# Reshaping a nanobody against an HPt domain

Our starting design was a 112-residue nanobody that sat against a mostly helical surface of an HPt domain-containing protein from Flavobacteriaceae. Every structure and binding effect here was computed, not measured.

The target: MNLSENSNLSNNKLYNLDVIDKMCRGNKEQIIKMVEVFIDQISEAILEMEAAYSENDIVKFKKITHKIKPTLTYYGTSTLEKKLVLTENLVSKEIPSDELKLEISNLKSISKEVINEMKNDFKITNI

The starting nanobody: EVQLVESGGGLVQAGGSLRLSCVASGIDFDDFYTAWYRQPPGNERDWVATIFLDTTIYADSVKGRFTVSRDNAKNTLYLQMNSLEPEDTATYYCWDVDYEIWGQGTLVTVSS

Predicted starting complex, target first:
Amino acid sequence: MNLSENSNLSNNKLYNLDVIDKMCRGNKEQIIKMVEVFIDQISEAILEMEAAYSENDIVKFKKITHKIKPTLTYYGTSTLEKKLVLTENLVSKEIPSDELKLEISNLKSISKEVINEMKNDFKITNI
Amino acid sequence: EVQLVESGGGLVQAGGSLRLSCVASGIDFDDFYTAWYRQPPGNERDWVATIFLDTTIYADSVKGRFTVSRDNAKNTLYLQMNSLEPEDTATYYCWDVDYEIWGQGTLVTVSS
Repeated sequence: MNLSENSNLSNNKLYNLDVIDKMCRGNKEQIIKMVEVFIDQISEAILEMEAAYSENDIVKFKKITHKIKPTLTYYGTSTLEKKLVLTENLVSKEIPSDELKLEISNLKSISKEVINEMKNDFKITNI
Repeated sequence: EVQLVESGGGLVQAGGSLRLSCVASGIDFDDFYTAWYRQPPGNERDWVATIFLDTTIYADSVKGRFTVSRDNAKNTLYLQMNSLEPEDTATYYCWDVDYEIWGQGTLVTVSS
């Protein structure tokens, strides 16, 4: 018996490549390389955010979030994008730094889930 | 009035180099996605290289030999092609995703 109904619950899928597919004109080699670009960029951005937080460098933190936000939009990662916006708002307000640290950790956790889903879907094993 | 014009193609010996240009007029190139494609004689148009945001990516068949770049002041996309092989013979096109337009193409012929 096929249990594809669980995989077809893609209403909760963590990404959407419709825009990327249009950009790539359906070229499979290009789509896979674009997915690899996403994985690398998000992984790097999370590490840079953690470093900027440790250094109390608000300017650097904001540059990282502004740089990565279009990527989250184009890959249809709306849950991750919403969390990034919340994180940006915390940096822009007078808030406790423990709250910002928690949101960075939440962002990292969701990023990991998105990356794992992409790796499984596209059989990516080398990054 | 919106158009892309490729240039720099020609006949070159295997092992040689060429630099292709694509000049946009009536629009500015989209900063987030521009690409080069090529169509070998009698074959479908195939992907060569992309600039996506600040990242360049390449088809495996050209990686290490081709370099894509952009000069925003000249509104020009470039493709530097080194170590050319006969299999690189094709008409080369640039493409802009926002306007979904192609240029007219520039023919590259690589002889052995």

We numbered each chain sequentially, without an antibody scheme. The binder's Phe52, in CDR2, nestled among target Met23, Met34, Tyr74 and Tyr75. Its Tyr33 in CDR1, Tyr37 in the framework and Thr50 in CDR2 all hydrogen-bonded to target Gln30, while its Trp95, in CDR3, lay against target Met23 and Arg25. Each mutant was built on the current lead, the best binder design so far.

## Phe32Tyr + Phe52Arg + Tyr58Asn

With Phe32Tyr + Phe52Arg + Tyr58Asn, predicted binding suffered badly. The mutant could not be placed reliably on the target, so its contacts were unknown. Putting arginine's charge among the methionines and tyrosines that had surrounded binder Phe52 was one plausible cause.

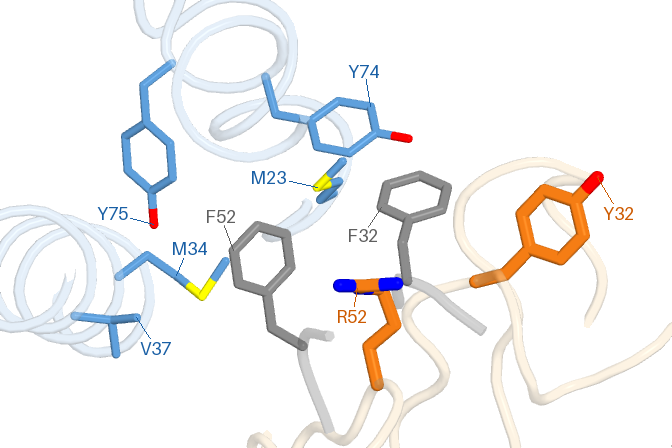
Phe52Arg and Phe32Tyr overlaid on the earlier pose near target Met23, Met34 and Tyr74, with old side chains gray, new ones orange and target residues blue. Throughout, dashed lines are the polar contacts of just the one model drawn; the text goes by what most predictions agree on, which may be fewer bonds.

## Thr50Val + Ile57Val

Modelled binding under Thr50Val + Ile57Val was impaired. Valine resembles threonine in shape but lacks its hydroxyl, and binder position 50 lost its hydrogen bond to target Gln30, as did binder Tyr37. Also in CDR2, position 57 shifted from target Met34 to Lys33. Either swap could have hurt.

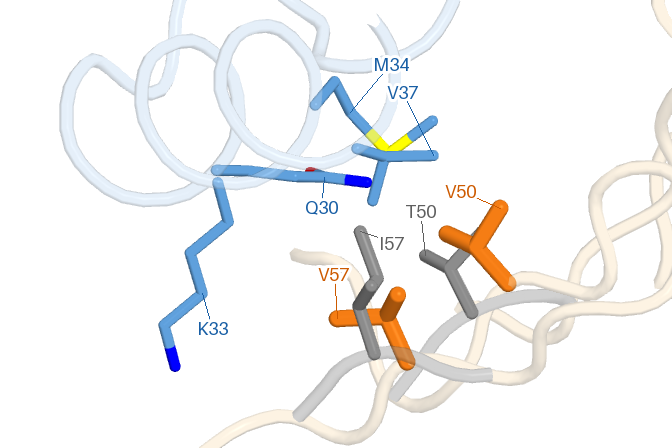
Ile57Val and Thr50Val beside target Gln30, Lys33 and Met34.

## Phe32Pro + Tyr33Ser + Leu53Gly

Against the current lead, Phe32Pro + Tyr33Ser + Leu53Gly lost on predicted affinity. Serine still touched target Met23 but seemed too short to make tyrosine's hydrogen bonds to that residue's backbone and to Gln30. Proline kept target Tyr74 while letting go of Met23, and glycine made no lasting contact.

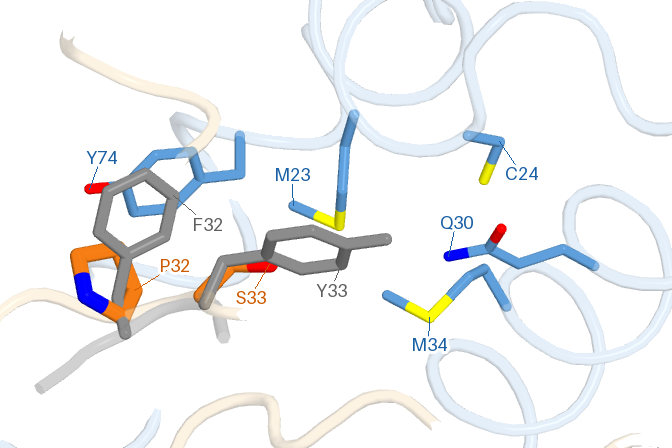
Tyr33Ser and Phe32Pro with target Met23, Gln30 and Tyr74.

## Phe52Val + Ile57Trp

Consider Phe52Val + Ile57Trp. Computed affinity was sharply lowered, and no trustworthy pose emerged. Both original side chains had rested on target Met34, so shrinking one while enlarging the other may have spoiled the fit of CDR2.

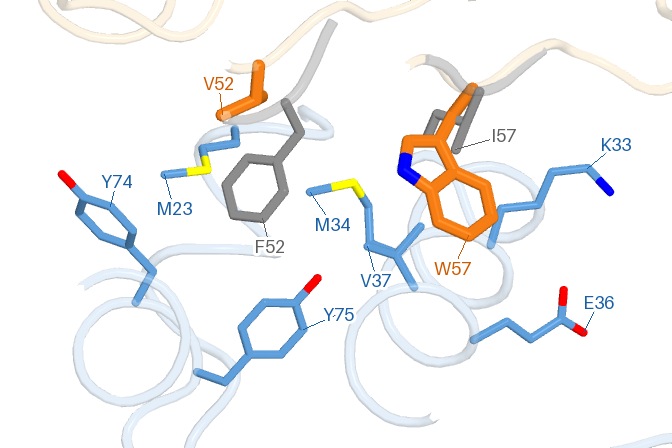
Phe52Val and Ile57Trp overlaid on the earlier pose near target Lys33, Met34 and Tyr74.

## Leu53Arg + Val97Ala + Asp98Glu

For predicted binding, Leu53Arg + Val97Ala + Asp98Glu was beneficial. In CDR2, leucine had only grazed target Thr71. Arginine, longer and polar at its tip, hydrogen-bonded to it and leaned on neighbouring Pro70, perhaps outweighing the lost bond between binder Tyr33 and the target's Met23 backbone. In CDR3, Ala97 still touched target Met23, and position 98 stayed clear. All three swaps went forward.

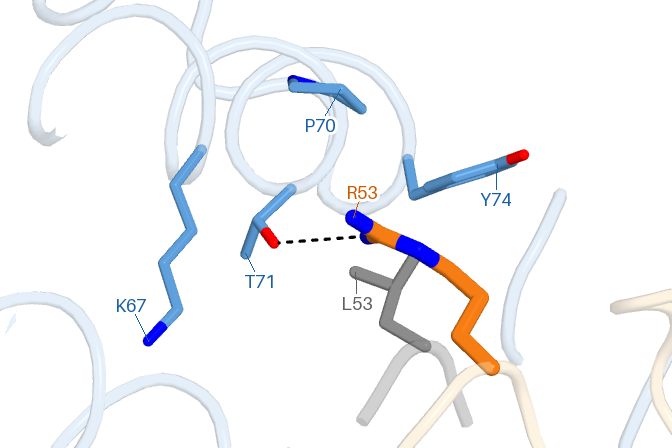
Leu53Arg among target Lys67, Pro70, Thr71 and Tyr74.

## Phe32Pro + Asp54Glu + Thr56Lys

As for Phe32Pro + Asp54Glu + Thr56Lys, modelled binding improved. Binder Phe32 had no stable contact in the current lead, whereas proline's compact ring settled on target Tyr74. Positions 54 and 56 made no lasting contacts, but binder Phe52 regained target Tyr75 and binder Arg53 reached target Tyr74, suggesting better-seated loops. Proline had appeared in an earlier loss, so its company evidently mattered. This mutant became the current lead.

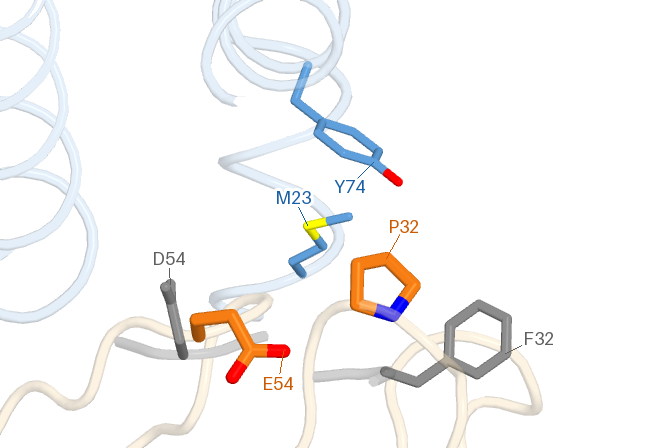
Phe32Pro and Asp54Glu with target Met23 and Tyr74.

## Tyr58Lys + Trp95Asp

Predicted binding under Tyr58Lys + Trp95Asp was greatly improved. Tryptophan had lain against target Arg25 and hydrogen-bonded to the Met23 backbone. Aspartate kept the arginine contact and added a salt bridge, while binder Tyr33 and Tyr37 gained bonds to the target backbone at Met23 and Cys24. Position 58 only brushed target Lys33 before and after, so charge pairing seemed the likelier explanation, though neither swap was tested alone. Both were kept.

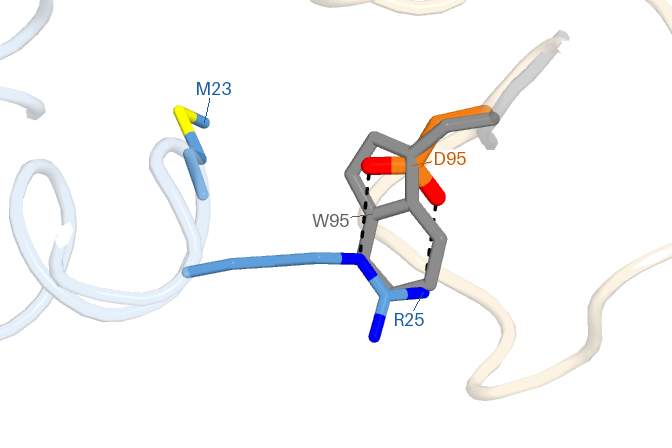
Trp95Asp beside target Met23 and Arg25.

## Phe52Ala + Arg53Lys + Ile101Leu

Against the current lead, Phe52Ala + Arg53Lys + Ile101Leu lost heavily on computed affinity. Of phenylalanine's target partners, alanine reached only Met34, probably leaving the hydrophobic patch underfilled. Lysine held the bond to target Thr71 but lost arginine's contacts with Lys67, Pro70 and Tyr74. Binder position 101 remained peripheral.

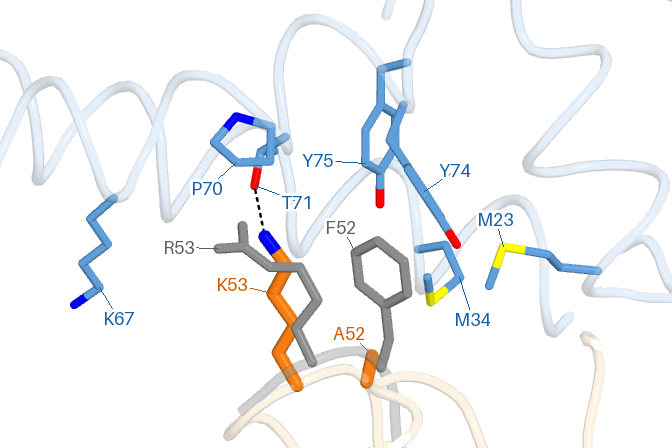
Arg53Lys and Phe52Ala among target Met34, Lys67, Thr71 and Tyr74.

## Tyr33Ile + Phe52Tyr + Tyr99Leu

Now take Tyr33Ile + Phe52Tyr + Tyr99Leu. Predicted affinity was neither appreciably raised nor lowered. Isoleucine stayed on target Met23 but gave up tyrosine's hydrogen bonds. Binder Tyr52 kept an aromatic ring on target Met34 and Tyr74 and bonded to Thr71, while binder Leu99 gained a backbone hydrogen bond with target Arg25. Gains apparently balanced losses, and the current lead stayed.

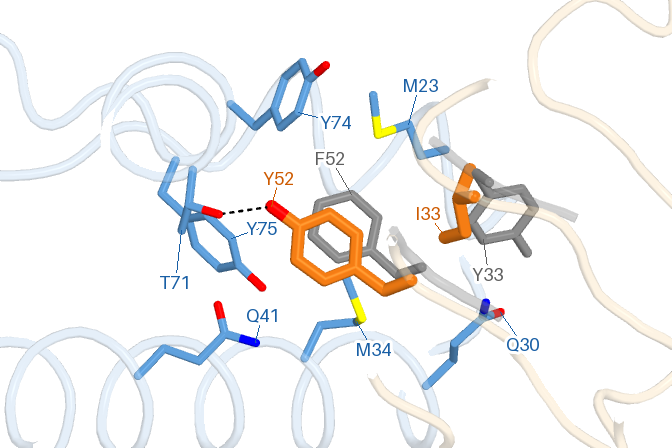
Phe52Tyr and Tyr33Ile with target Met23, Gln30, Met34 and Thr71.

## Phe52Tyr + Thr55Trp + Asp95His

For modelled binding, Phe52Tyr + Thr55Trp + Asp95His was severely detrimental. Histidine touched target Arg25 without the salt bridge, and tryptophan, in CDR2, met target Gln41 without threonine's hydrogen bond. Binder Tyr52 retained most of phenylalanine's packing, so the missing polar links were the stronger suspects.

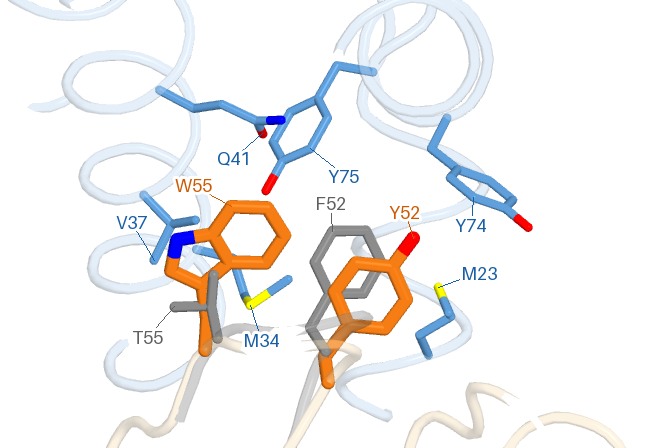
Phe52Tyr and Thr55Trp near target Met34, Val37 and Gln41.

## Pro32Ser + Tyr33Lys

With Pro32Ser + Tyr33Lys, predicted binding suffered. Neither new CDR1 residue held on to the target. Proline's contact with target Tyr74 vanished, along with tyrosine's network around target Met23, Cys24 and Gln30. These polar replacements were probably poor substitutes for rings on a largely nonpolar surface.

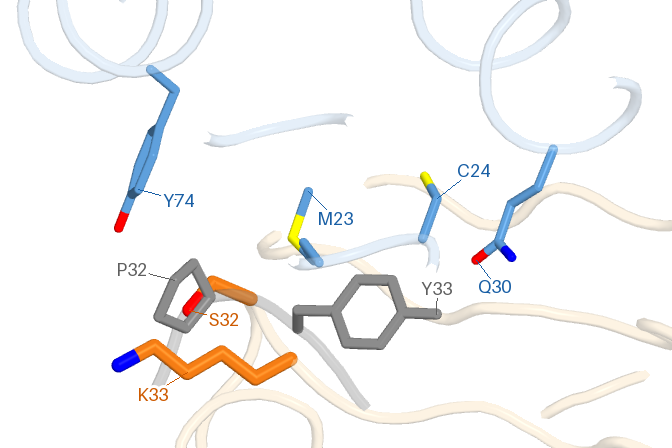
Tyr33Lys and Pro32Ser with target Met23, Cys24, Gln30 and Tyr74.

## Tyr33Glu + Glu54Pro

Computed binding under Tyr33Glu + Glu54Pro was badly impaired. The new glutamate bonded to target Gln30 but abandoned Met23 and Cys24. Binder position 54 had scarcely touched the target, yet its neighbour Arg53 lost its hydrogen bonds to target Lys67 and Thr71, possibly because proline constrained the loop.

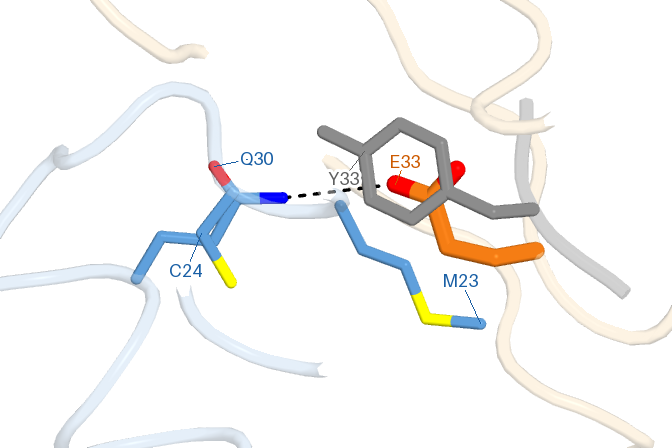
Tyr33Glu beside target Met23, Cys24 and Gln30.

## Tyr33Arg + Thr50Asn + Phe52Arg

Against the current lead, Tyr33Arg + Thr50Asn + Phe52Arg lost by a wide margin on predicted affinity. Its placement was too uncertain to give contacts. Both replaced rings had rested on target Met23, and two positive charges there, near target Arg25, were probably hard to accommodate.

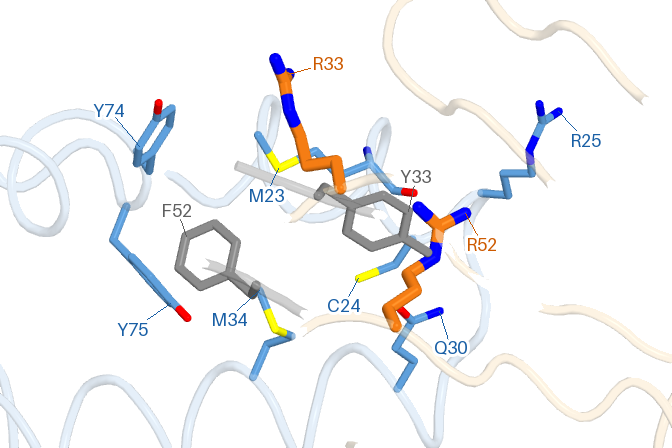
Tyr33Arg and Phe52Arg overlaid on the earlier pose near target Met23, Arg25 and Met34.

## Tyr33Phe + Thr50Val + Phe52Leu

Consider Tyr33Phe + Thr50Val + Phe52Leu. Expected affinity fell steeply, with no dependable pose to inspect. Each swap was chemically modest, but together they removed two hydroxyls that had served target Gln30 and a ring from the hydrophobic patch, perhaps loosening both anchors at once.

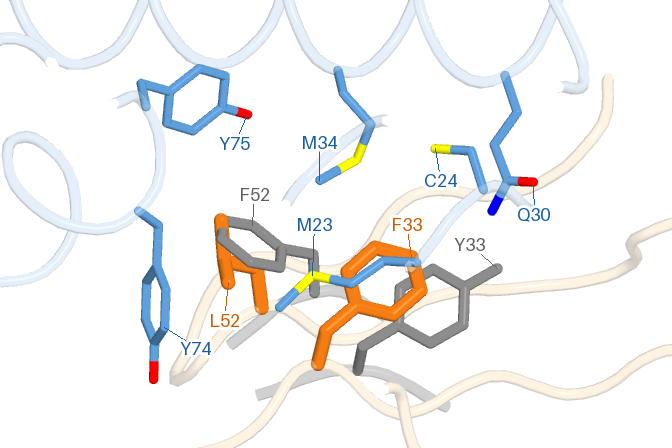
Phe52Leu and Tyr33Phe with target Met23, Gln30 and Met34.

## Pro32Leu + Thr50Arg + Ile101Trp

For predicted binding, Pro32Leu + Thr50Arg + Ile101Trp was strongly detrimental. The mutant found no convincing position, so contacts could not explain the result. All three side chains grew, and arginine may have crowded the spot where threonine had bonded to target Gln30.

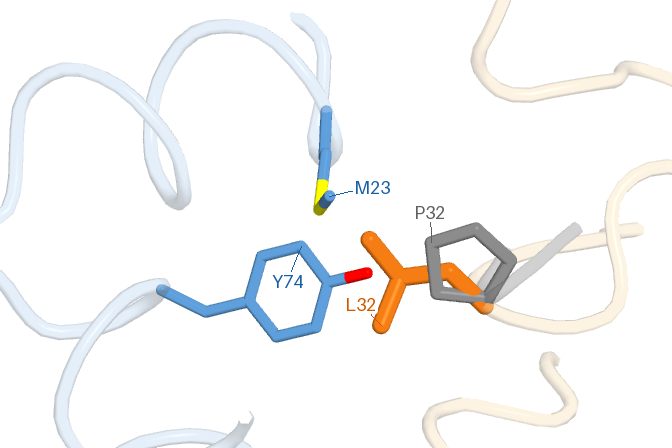
Pro32Leu overlaid on the earlier pose near target Met23 and Tyr74.

## Tyr33Trp + Phe52Ile + Arg53Trp

As for Tyr33Trp + Phe52Ile + Arg53Trp, modelled binding suffered. Binder Trp33 spread across target Ile20, Met23, Cys24, Met34 and Tyr74 but made none of tyrosine's hydrogen bonds. Isoleucine lost target Met23 and Tyr75, and binder Trp53 kept none of arginine's contacts. The broader packing apparently could not repay those losses.

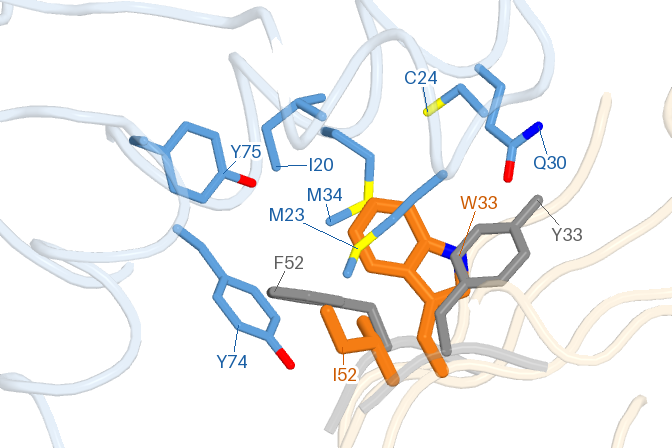
Tyr33Trp and Phe52Ile among target Ile20, Met23, Met34 and Tyr74.

## What this target wants from a binder

The best design overall emerged from the Tyr58Lys + Trp95Asp mutant. It carried Phe32Pro + Leu53Arg + Asp54Glu + Thr56Lys + Tyr58Lys + Trp95Asp + Val97Ala + Asp98Glu and was predicted to bind far better than the start, through a confidently modelled interface.

Its sequence: EVQLVESGGGLVQAGGSLRLSCVASGIDFDDPYTAWYRQPPGNERDWVATIFRETKIKADSVKGRFTVSRDNAKNTLYLQMNSLEPEDTATYYCDDAEYEIWGQGTLVTVSS

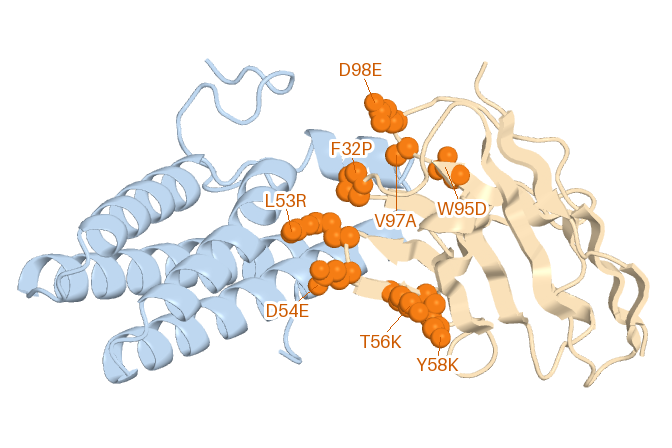
The whole final complex, with the target pale blue, the binder pale orange and side chains changed from the start as orange spheres.

The predictions favored a hydrophobic centre surrounded by well-matched polar partners. That meant an aromatic ring at binder position 52, against target Met23, Met34, Tyr74 and Tyr75, and hydroxyls on binder Tyr33, Tyr37 and Thr50 around target Gln30. Isoleucine at 33 with tyrosine at 52 was tolerated in one mutant that gained hydrogen bonds elsewhere.

Around that centre, they favored aspartate at 95 opposite target Arg25, arginine at 53 reaching target Thr71 and the Lys67 backbone, proline at 32 on target Tyr74, and threonine at 55 bonding to target Gln41. The binder's framework took part too, with Trp47 covering target Glu29 and Gln30, and Asp60 pairing with target Lys33.

The predictions disfavored mutants with charged residues or serine at 33, non-aromatic residues at 52, or a replacement for threonine at 50. Because swaps always came in groups, each of these preferences remained an inference.